User: The target is a YCII-related domain-containing protein from Streptomyces.

Target sequence: MLHLLFLHYVGSEQDASPFVEGHVAYLEQHHRDGTFLVSGQTVPAAIGGAIIAHGVDRGTIEQITEQDPFVAHGVAKYTITTITPGRVHASLADVLSV

Starting antibody Fv, with heavy (H:) and light (L:) chains each numbered sequentially: VH: QVQLVQSGSELKKPGASVRISCKASGYTFTDYDMNWVRQAPGQGLEWMGWIDAYTGETTYAQAFTGRFVFSLDTSVNTAYLQINSLEAGDTAVYYCARLPLFFFTPEDYWGQGTLVTVSS VL: QSALTQPPSASGSPGQSVTISCTGTSSDVGSGILVSWYQQHPGSAPKLIIYENKKRPSGVPDRFSGSKSGNTASLTVSGLQAEDEADYYCSSTGLDRTAVFGGGTKLTVL

Advisor: All the structures and outcomes here come from computation, and none from experiment.

User: The first candidate is H:D31F, in CDR-H1, where the aspartate rests against target V43. What happens?

Advisor: Predicted binding is about the same, so the starting design remains the reference, the running best used for comparison. The phenylalanine also lies against V43. Although it suits a nonpolar valine, it finds no additional partner, which may explain the lack of gain.

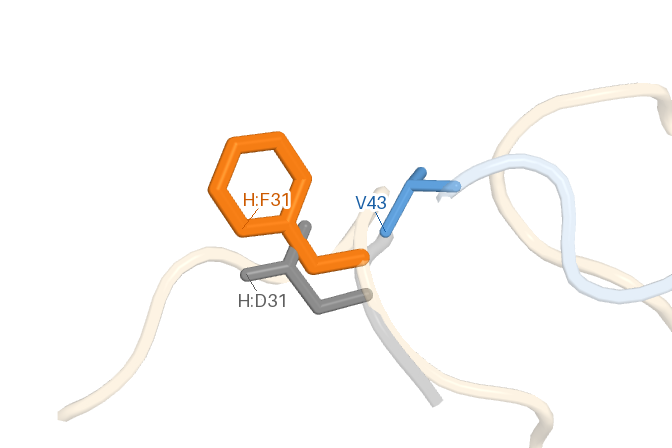
H:D31F beside target V43, with the old side chain in gray, the new one in orange and target residues in blue. Each close-up shows one of several predicted models, with close polar atoms joined by dashes; the text follows the consensus of the predictions, so the two can differ.

User: What about H:Y54R? That CDR-H2 tyrosine covers target V43 and P44.

Advisor: This candidate is expected to be a far weaker binder. The model cannot place it on the target with confidence. Valine and proline offer a nonpolar surface that probably suits a flat ring better than a flexible, charged side chain.

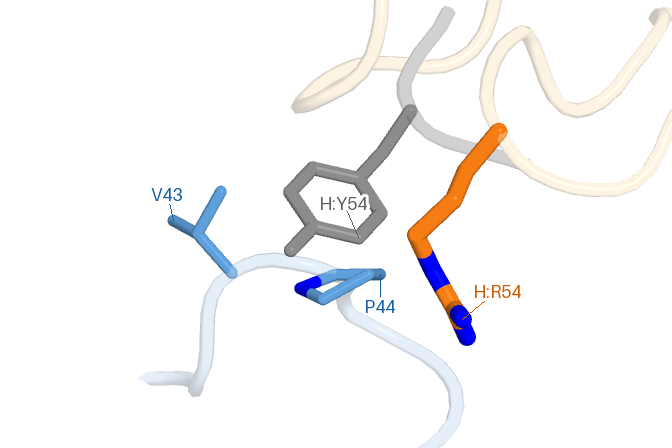
H:Y54R with target V43 and P44.

User: In CDR-L1, the isoleucine at position 33 touches target S17. How does L:I33G fare?

Advisor: The swap is expected to reduce affinity, and the binding geometry becomes uncertain. Glycine removes the side chain and frees the backbone, so lost contact or a looser loop could be responsible.

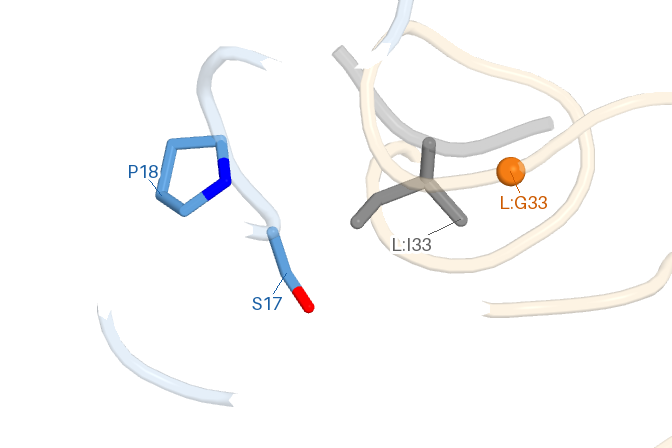
L:I33G near target S17 and P18.

User: Take H:Y54S/L:L95F. The tyrosine lies over target V43 and P44, and the CDR-L3 leucine sits among target Y9, E13, A16 and V20.

Advisor: Predicted binding is much weaker, with no reliable arrangement of the complex. Serine gives up the ring's surface, while phenylalanine may be too bulky for the leucine's niche. Their effects cannot be separated here.

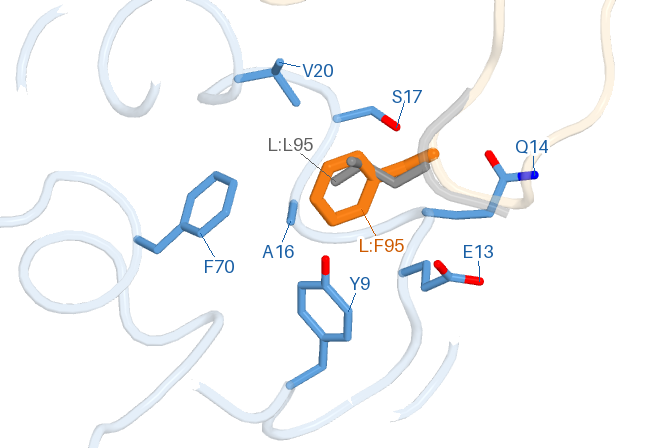
L:L95F among target residues including Y9, E13, A16 and V20.

User: And L:L95I/L:D96N? These swaps replace that same leucine and its neighbor, an aspartate that only grazes target E13.

Advisor: The pair is far inferior by the score, and the model settles on no convincing pose. Isoleucine branches closer to the backbone than leucine and may fit differently, while asparagine removes a charge. Either could matter.

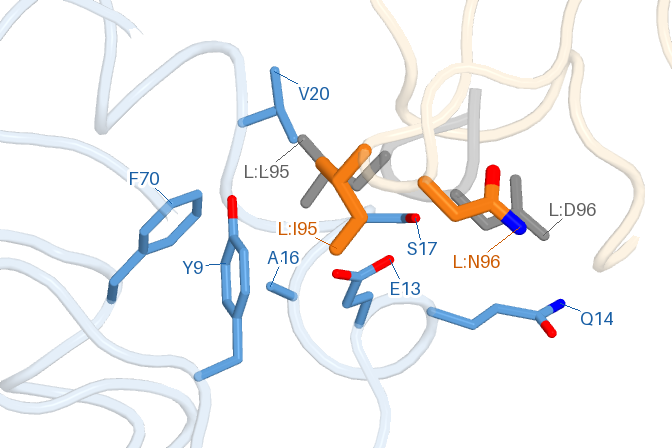
L:L95I/L:D96N with target residues including Y9, E13, Q14 and V20.

User: What if H:Y54E puts an acid where the tyrosine meets target V43 and P44?

Advisor: It is predicted to bind much more weakly, again without a dependable pose. Both a positive and a negative replacement now fare badly on their own, suggesting that what matters is the tyrosine's cover over this nonpolar patch.

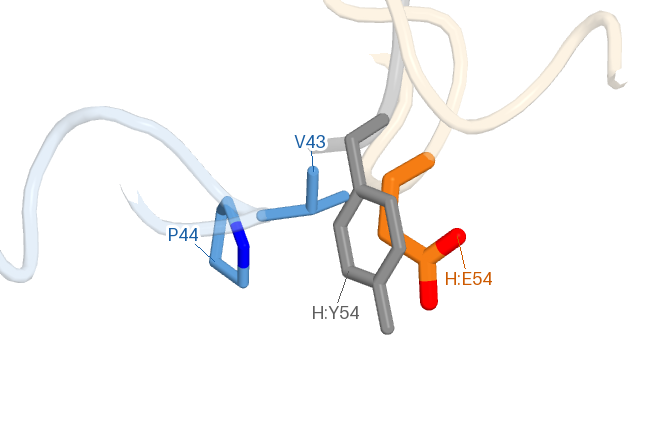
H:Y54E beside target V43 and P44.

User: In CDR-H3, the phenylalanine at position 102 leans on target V20 and H23. What does H:F102N do?

Advisor: Expected affinity is essentially unchanged, and the reference stays. The asparagine makes no consistent contact with the target, so the ring's packing appears dispensable in this background.

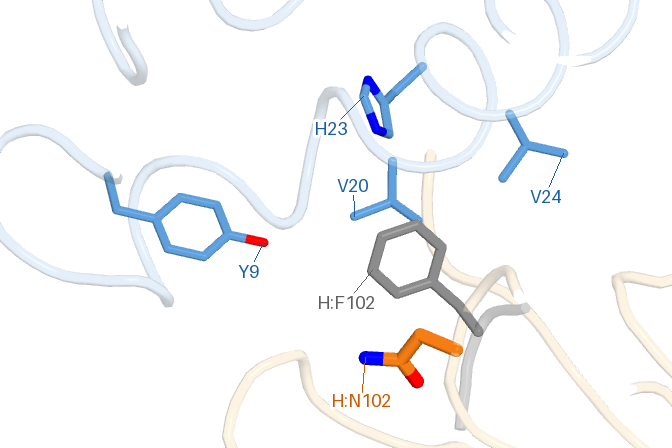
H:F102N near target Y9, V20, H23 and V24.

User: How about H:F103W/L:I33Y? The CDR-H3 phenylalanine just brushes target Q41, and the isoleucine touches target S17.

Advisor: This candidate is expected to be a stronger binder and becomes the reference. The tryptophan reaches target L7, G40, Q41, G48 and G49, while the tyrosine spans S17 and P18. L:G32 also gains a backbone-to-backbone hydrogen bond with target P18, and L:L95 a backbone hydrogen bond to target S17.

Glycines leave room for a broad ring to approach the target's backbone, and proline is a good partner for tyrosine. Both swaps plausibly help, but neither is tested alone.

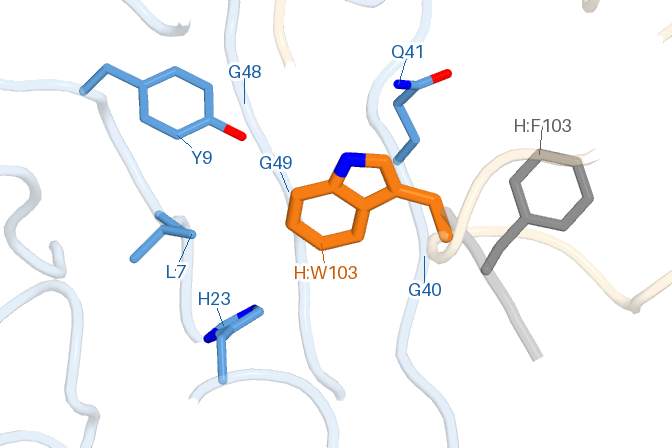
H:F103W with target residues including L7, G40, Q41, G48 and G49.

User: Next is H:D52E/L:G94A. The CDR-H2 aspartate is marginally in contact with target P44 and A45, as is the CDR-L3 glycine with target Q14 and S17.

Advisor: Predicted binding is weaker, so neither swap is kept. The longer glutamate does settle against P44 and hydrogen-bond to the A45 backbone. However, the alanine has no lasting target contact, and L:G32 loses its bond to target P18. The added methyl might disturb the light-chain loops, though the pair does not isolate that effect.

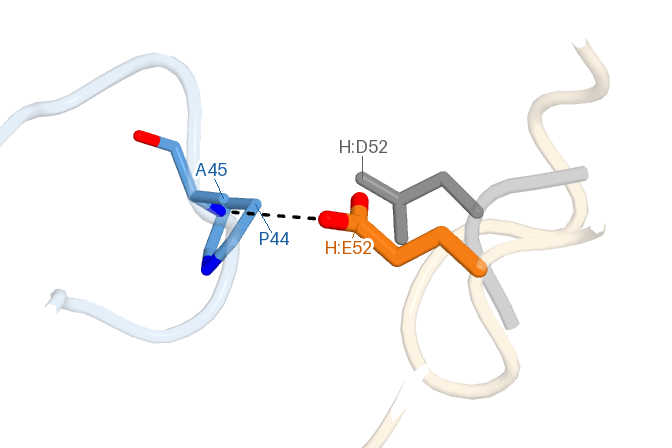
H:D52E beside target P44 and A45.

User: What comes of H:D31M/H:W103M? In this reference the aspartate hardly meets target V43, while the tryptophan contacts target L7, G40, Q41, G48 and G49.

Advisor: Together they are expected to reduce affinity sharply, and no trustworthy pose emerges. Position 31 tolerates phenylalanine in the starting design, so suspicion leans toward position 103, where flexible methionine may be a poor substitute for a flat ring.

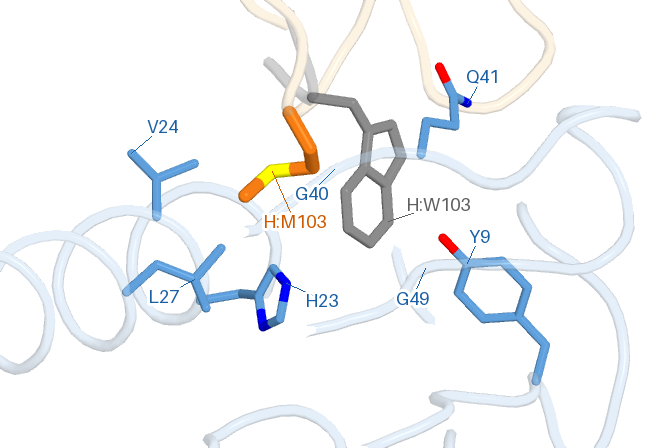
H:W103M with target residues including G40, Q41 and G49.

User: Consider H:D31F/H:D52E/L:L95V. The two aspartates lightly touch target V43 and target P44 and A45, respectively. The leucine contacts target Y9, E13, A16, S17, V20 and F70, with a backbone hydrogen bond to S17.

Advisor: The combination is predicted to bind more tightly, and all three swaps enter the reference. H:F31 rests on V43, and H:E52 lies against P44 while bonding to the A45 backbone. L:V95 keeps the leucine's hydrogen bond and all its partners except F70, which H:F102 now reaches.

The smaller valine may let the two loops share this surface better, and glutamate's reach may help too. No single swap can take the credit.

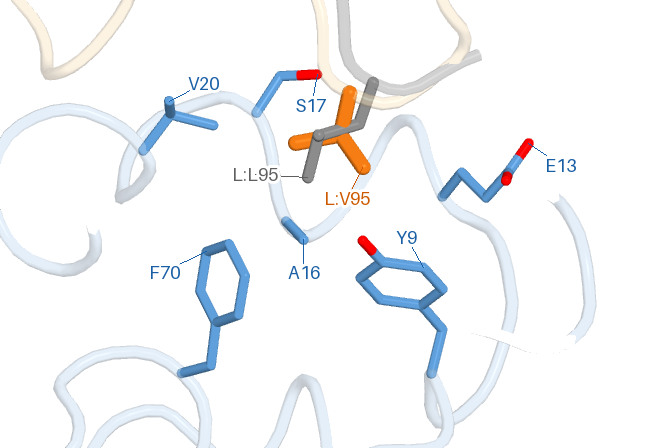
L:L95V among target Y9, E13, A16, S17, V20 and F70.

User: The tryptophan now lies along target L27, S39, G40, Q41 and G49. What about H:W103F?

Advisor: The candidate is about level by the score, and the reference keeps tryptophan. Phenylalanine retains only G40 and Q41. H:F102 loses target F70, L:S31 loses target P18, and L:G32 trades its backbone bond with P18 for one with target V20. The contacts do not explain why these losses cost so little, but either aromatic ring seems adequate.

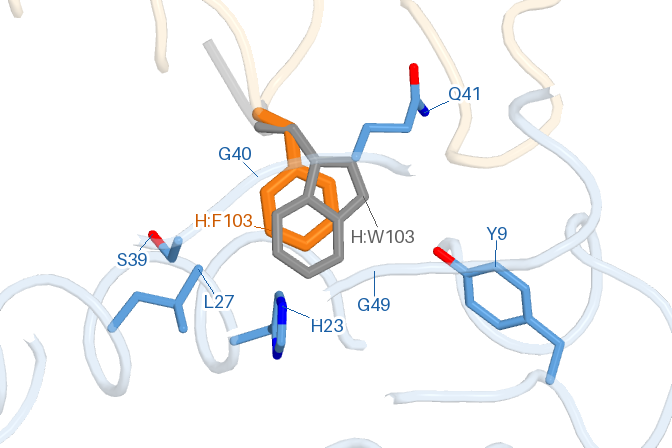
H:W103F with target residues including L27, S39, G40, Q41 and G49.

User: And L:V95I? The valine nestles against target Y9, E13, A16, S17 and V20, its backbone bonded to S17.

Advisor: It is expected to be a weaker binder and is not kept. Isoleucine touches Y9, E13, V20 and F70, but loses A16 and S17, including the hydrogen bond. H:F102 loses target F70, while L:D96 gains a hydrogen bond to target Q14. Since leucine can keep the S17 bond, the likely problem is isoleucine's shape more than size alone.

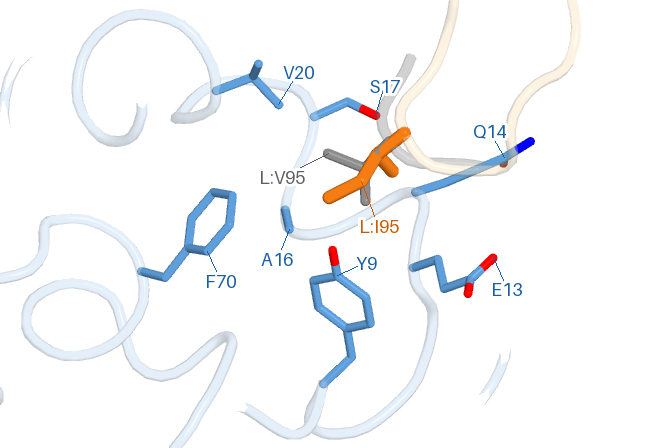
L:V95I with target residues including Y9, A16, S17, V20 and F70.

User: What of H:F102K/H:W103T/L:V95Y? The phenylalanine contacts target V20, H23, V24 and F70, the tryptophan covers the patch around target G40 and Q41, and the valine fills its niche by target A16 and S17.

Advisor: Predicted binding is far weaker, and the model offers no credible complex. The candidate brings charge to a largely nonpolar surface, removes the ring at 103 and may crowd the niche at 95. Any of these could contribute.

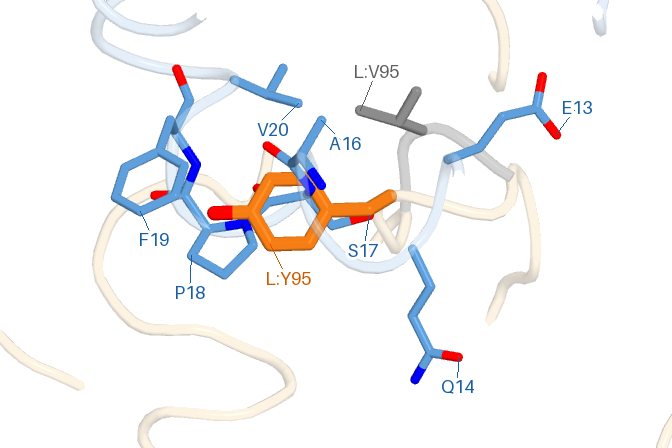
L:V95Y, laid onto the earlier design's pose, with target residues including E13, A16, S17 and V20.

User: How does H:F102Y/H:W103M/L:N53F do? The two heavy-chain rings have those same partners, and the CDR-L2 asparagine hydrogen-bonds to target E21.

Advisor: These swaps are expected to reduce affinity greatly, leaving the pose unresolved. Phenylalanine cannot replace asparagine's side-chain hydrogen bond, and the tyrosine adds a hydroxyl near nonpolar residues. Methionine at 103 again accompanies a steep drop, although never as the only swap.

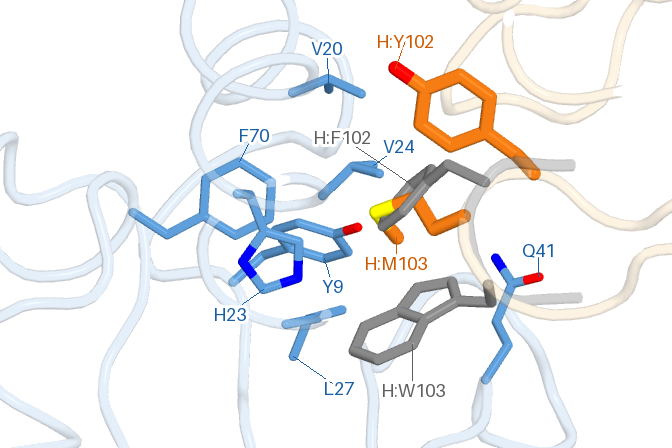
H:F102Y/H:W103M with target residues including V20, H23, V24, L27 and Q41.

User: What about H:L101F, in CDR-H3, where the leucine only skims target Q41?

Advisor: This swap is expected to enhance affinity, and it joins the reference. The phenylalanine makes fuller contact with Q41. As the sole change it accounts for the gain, probably because its flat ring offers a broader surface to the glutamine.

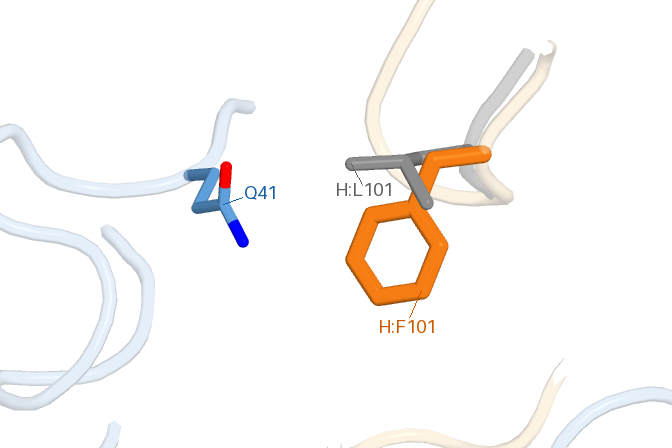
H:L101F beside target Q41.

User: And H:W103R/L:D96E? In this reference the tryptophan hydrogen-bonds to target Y9 and contacts target L27, S39, G40, Q41 and G49. The aspartate rests on target Q14.

Advisor: The pair is predicted to bind far more weakly and is not kept. Arginine preserves the Y9 bond but packs only against Q41. Glutamate keeps Q14 and adds a hydrogen bond to target S17, yet L:G32 and L:Y33 both lose their hold on target P18. Hydrogen bonds apparently do not make up for what is lost, though the blame cannot be assigned to one swap.

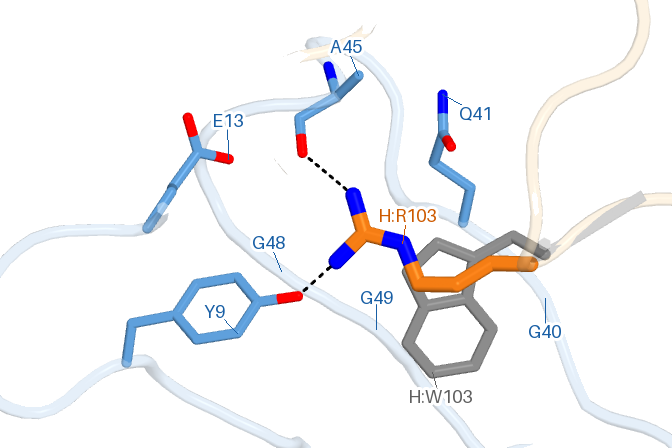
H:W103R with target residues including Y9, G40, Q41 and G49.

User: Which design is best overall?

Advisor: It is the reference carrying H:D31F/H:D52E/H:L101F/H:F103W/L:I33Y/L:L95V. It is expected to be a far stronger binder than the starting design, and its interface is modelled with confidence.

Final sequence: VH: QVQLVQSGSELKKPGASVRISCKASGYTFTFYDMNWVRQAPGQGLEWMGWIEAYTGETTYAQAFTGRFVFSLDTSVNTAYLQINSLEAGDTAVYYCARLPFFWFTPEDYWGQGTLVTVSS VL: QSALTQPPSASGSPGQSVTISCTGTSSDVGSGYLVSWYQQHPGSAPKLIIYENKKRPSGVPDRFSGSKSGNTASLTVSGLQAEDEADYYCSSTGVDRTAVFGGGTKLTVL

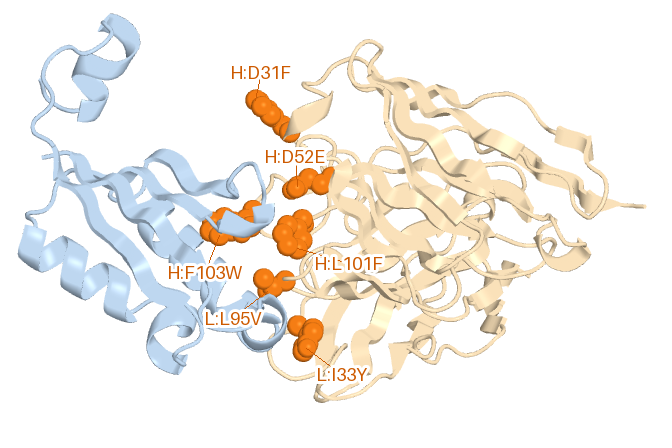
The final complex, with the target in pale blue, the binder in pale orange and side chains that differ from the start as orange spheres.

User: What does this target want from a binder?

Advisor: The predictions favor aromatic rings around target Q41: phenylalanine at H:101 and tryptophan or phenylalanine at H:103, with H:F104 also in contact. They favor keeping H:Y54 over target V43 and P44, with H:T55 and H:E52 alongside, the latter bonding to the target A45 backbone. H:31 seems more permissive, as does H:102 in the starting design.

On the light chain, they favor valine over isoleucine at L:95, fitted against target Y9, A16 and S17. They also favor a substantial side chain at L:33, such as tyrosine beside target P18. The best design retains backbone bonds from L:G32 to target P18 and E21, a hydrogen bond from L:N53 to target E21, and a salt bridge from L:K55 to target E28, though none is tested in isolation.

The clearest swaps to avoid are charged residues at H:54, glycine at L:33 and isoleucine at L:95. Nonaromatic residues at H:103 and aromatic ones at L:95 also look unfavorable, although that evidence comes only from combined swaps.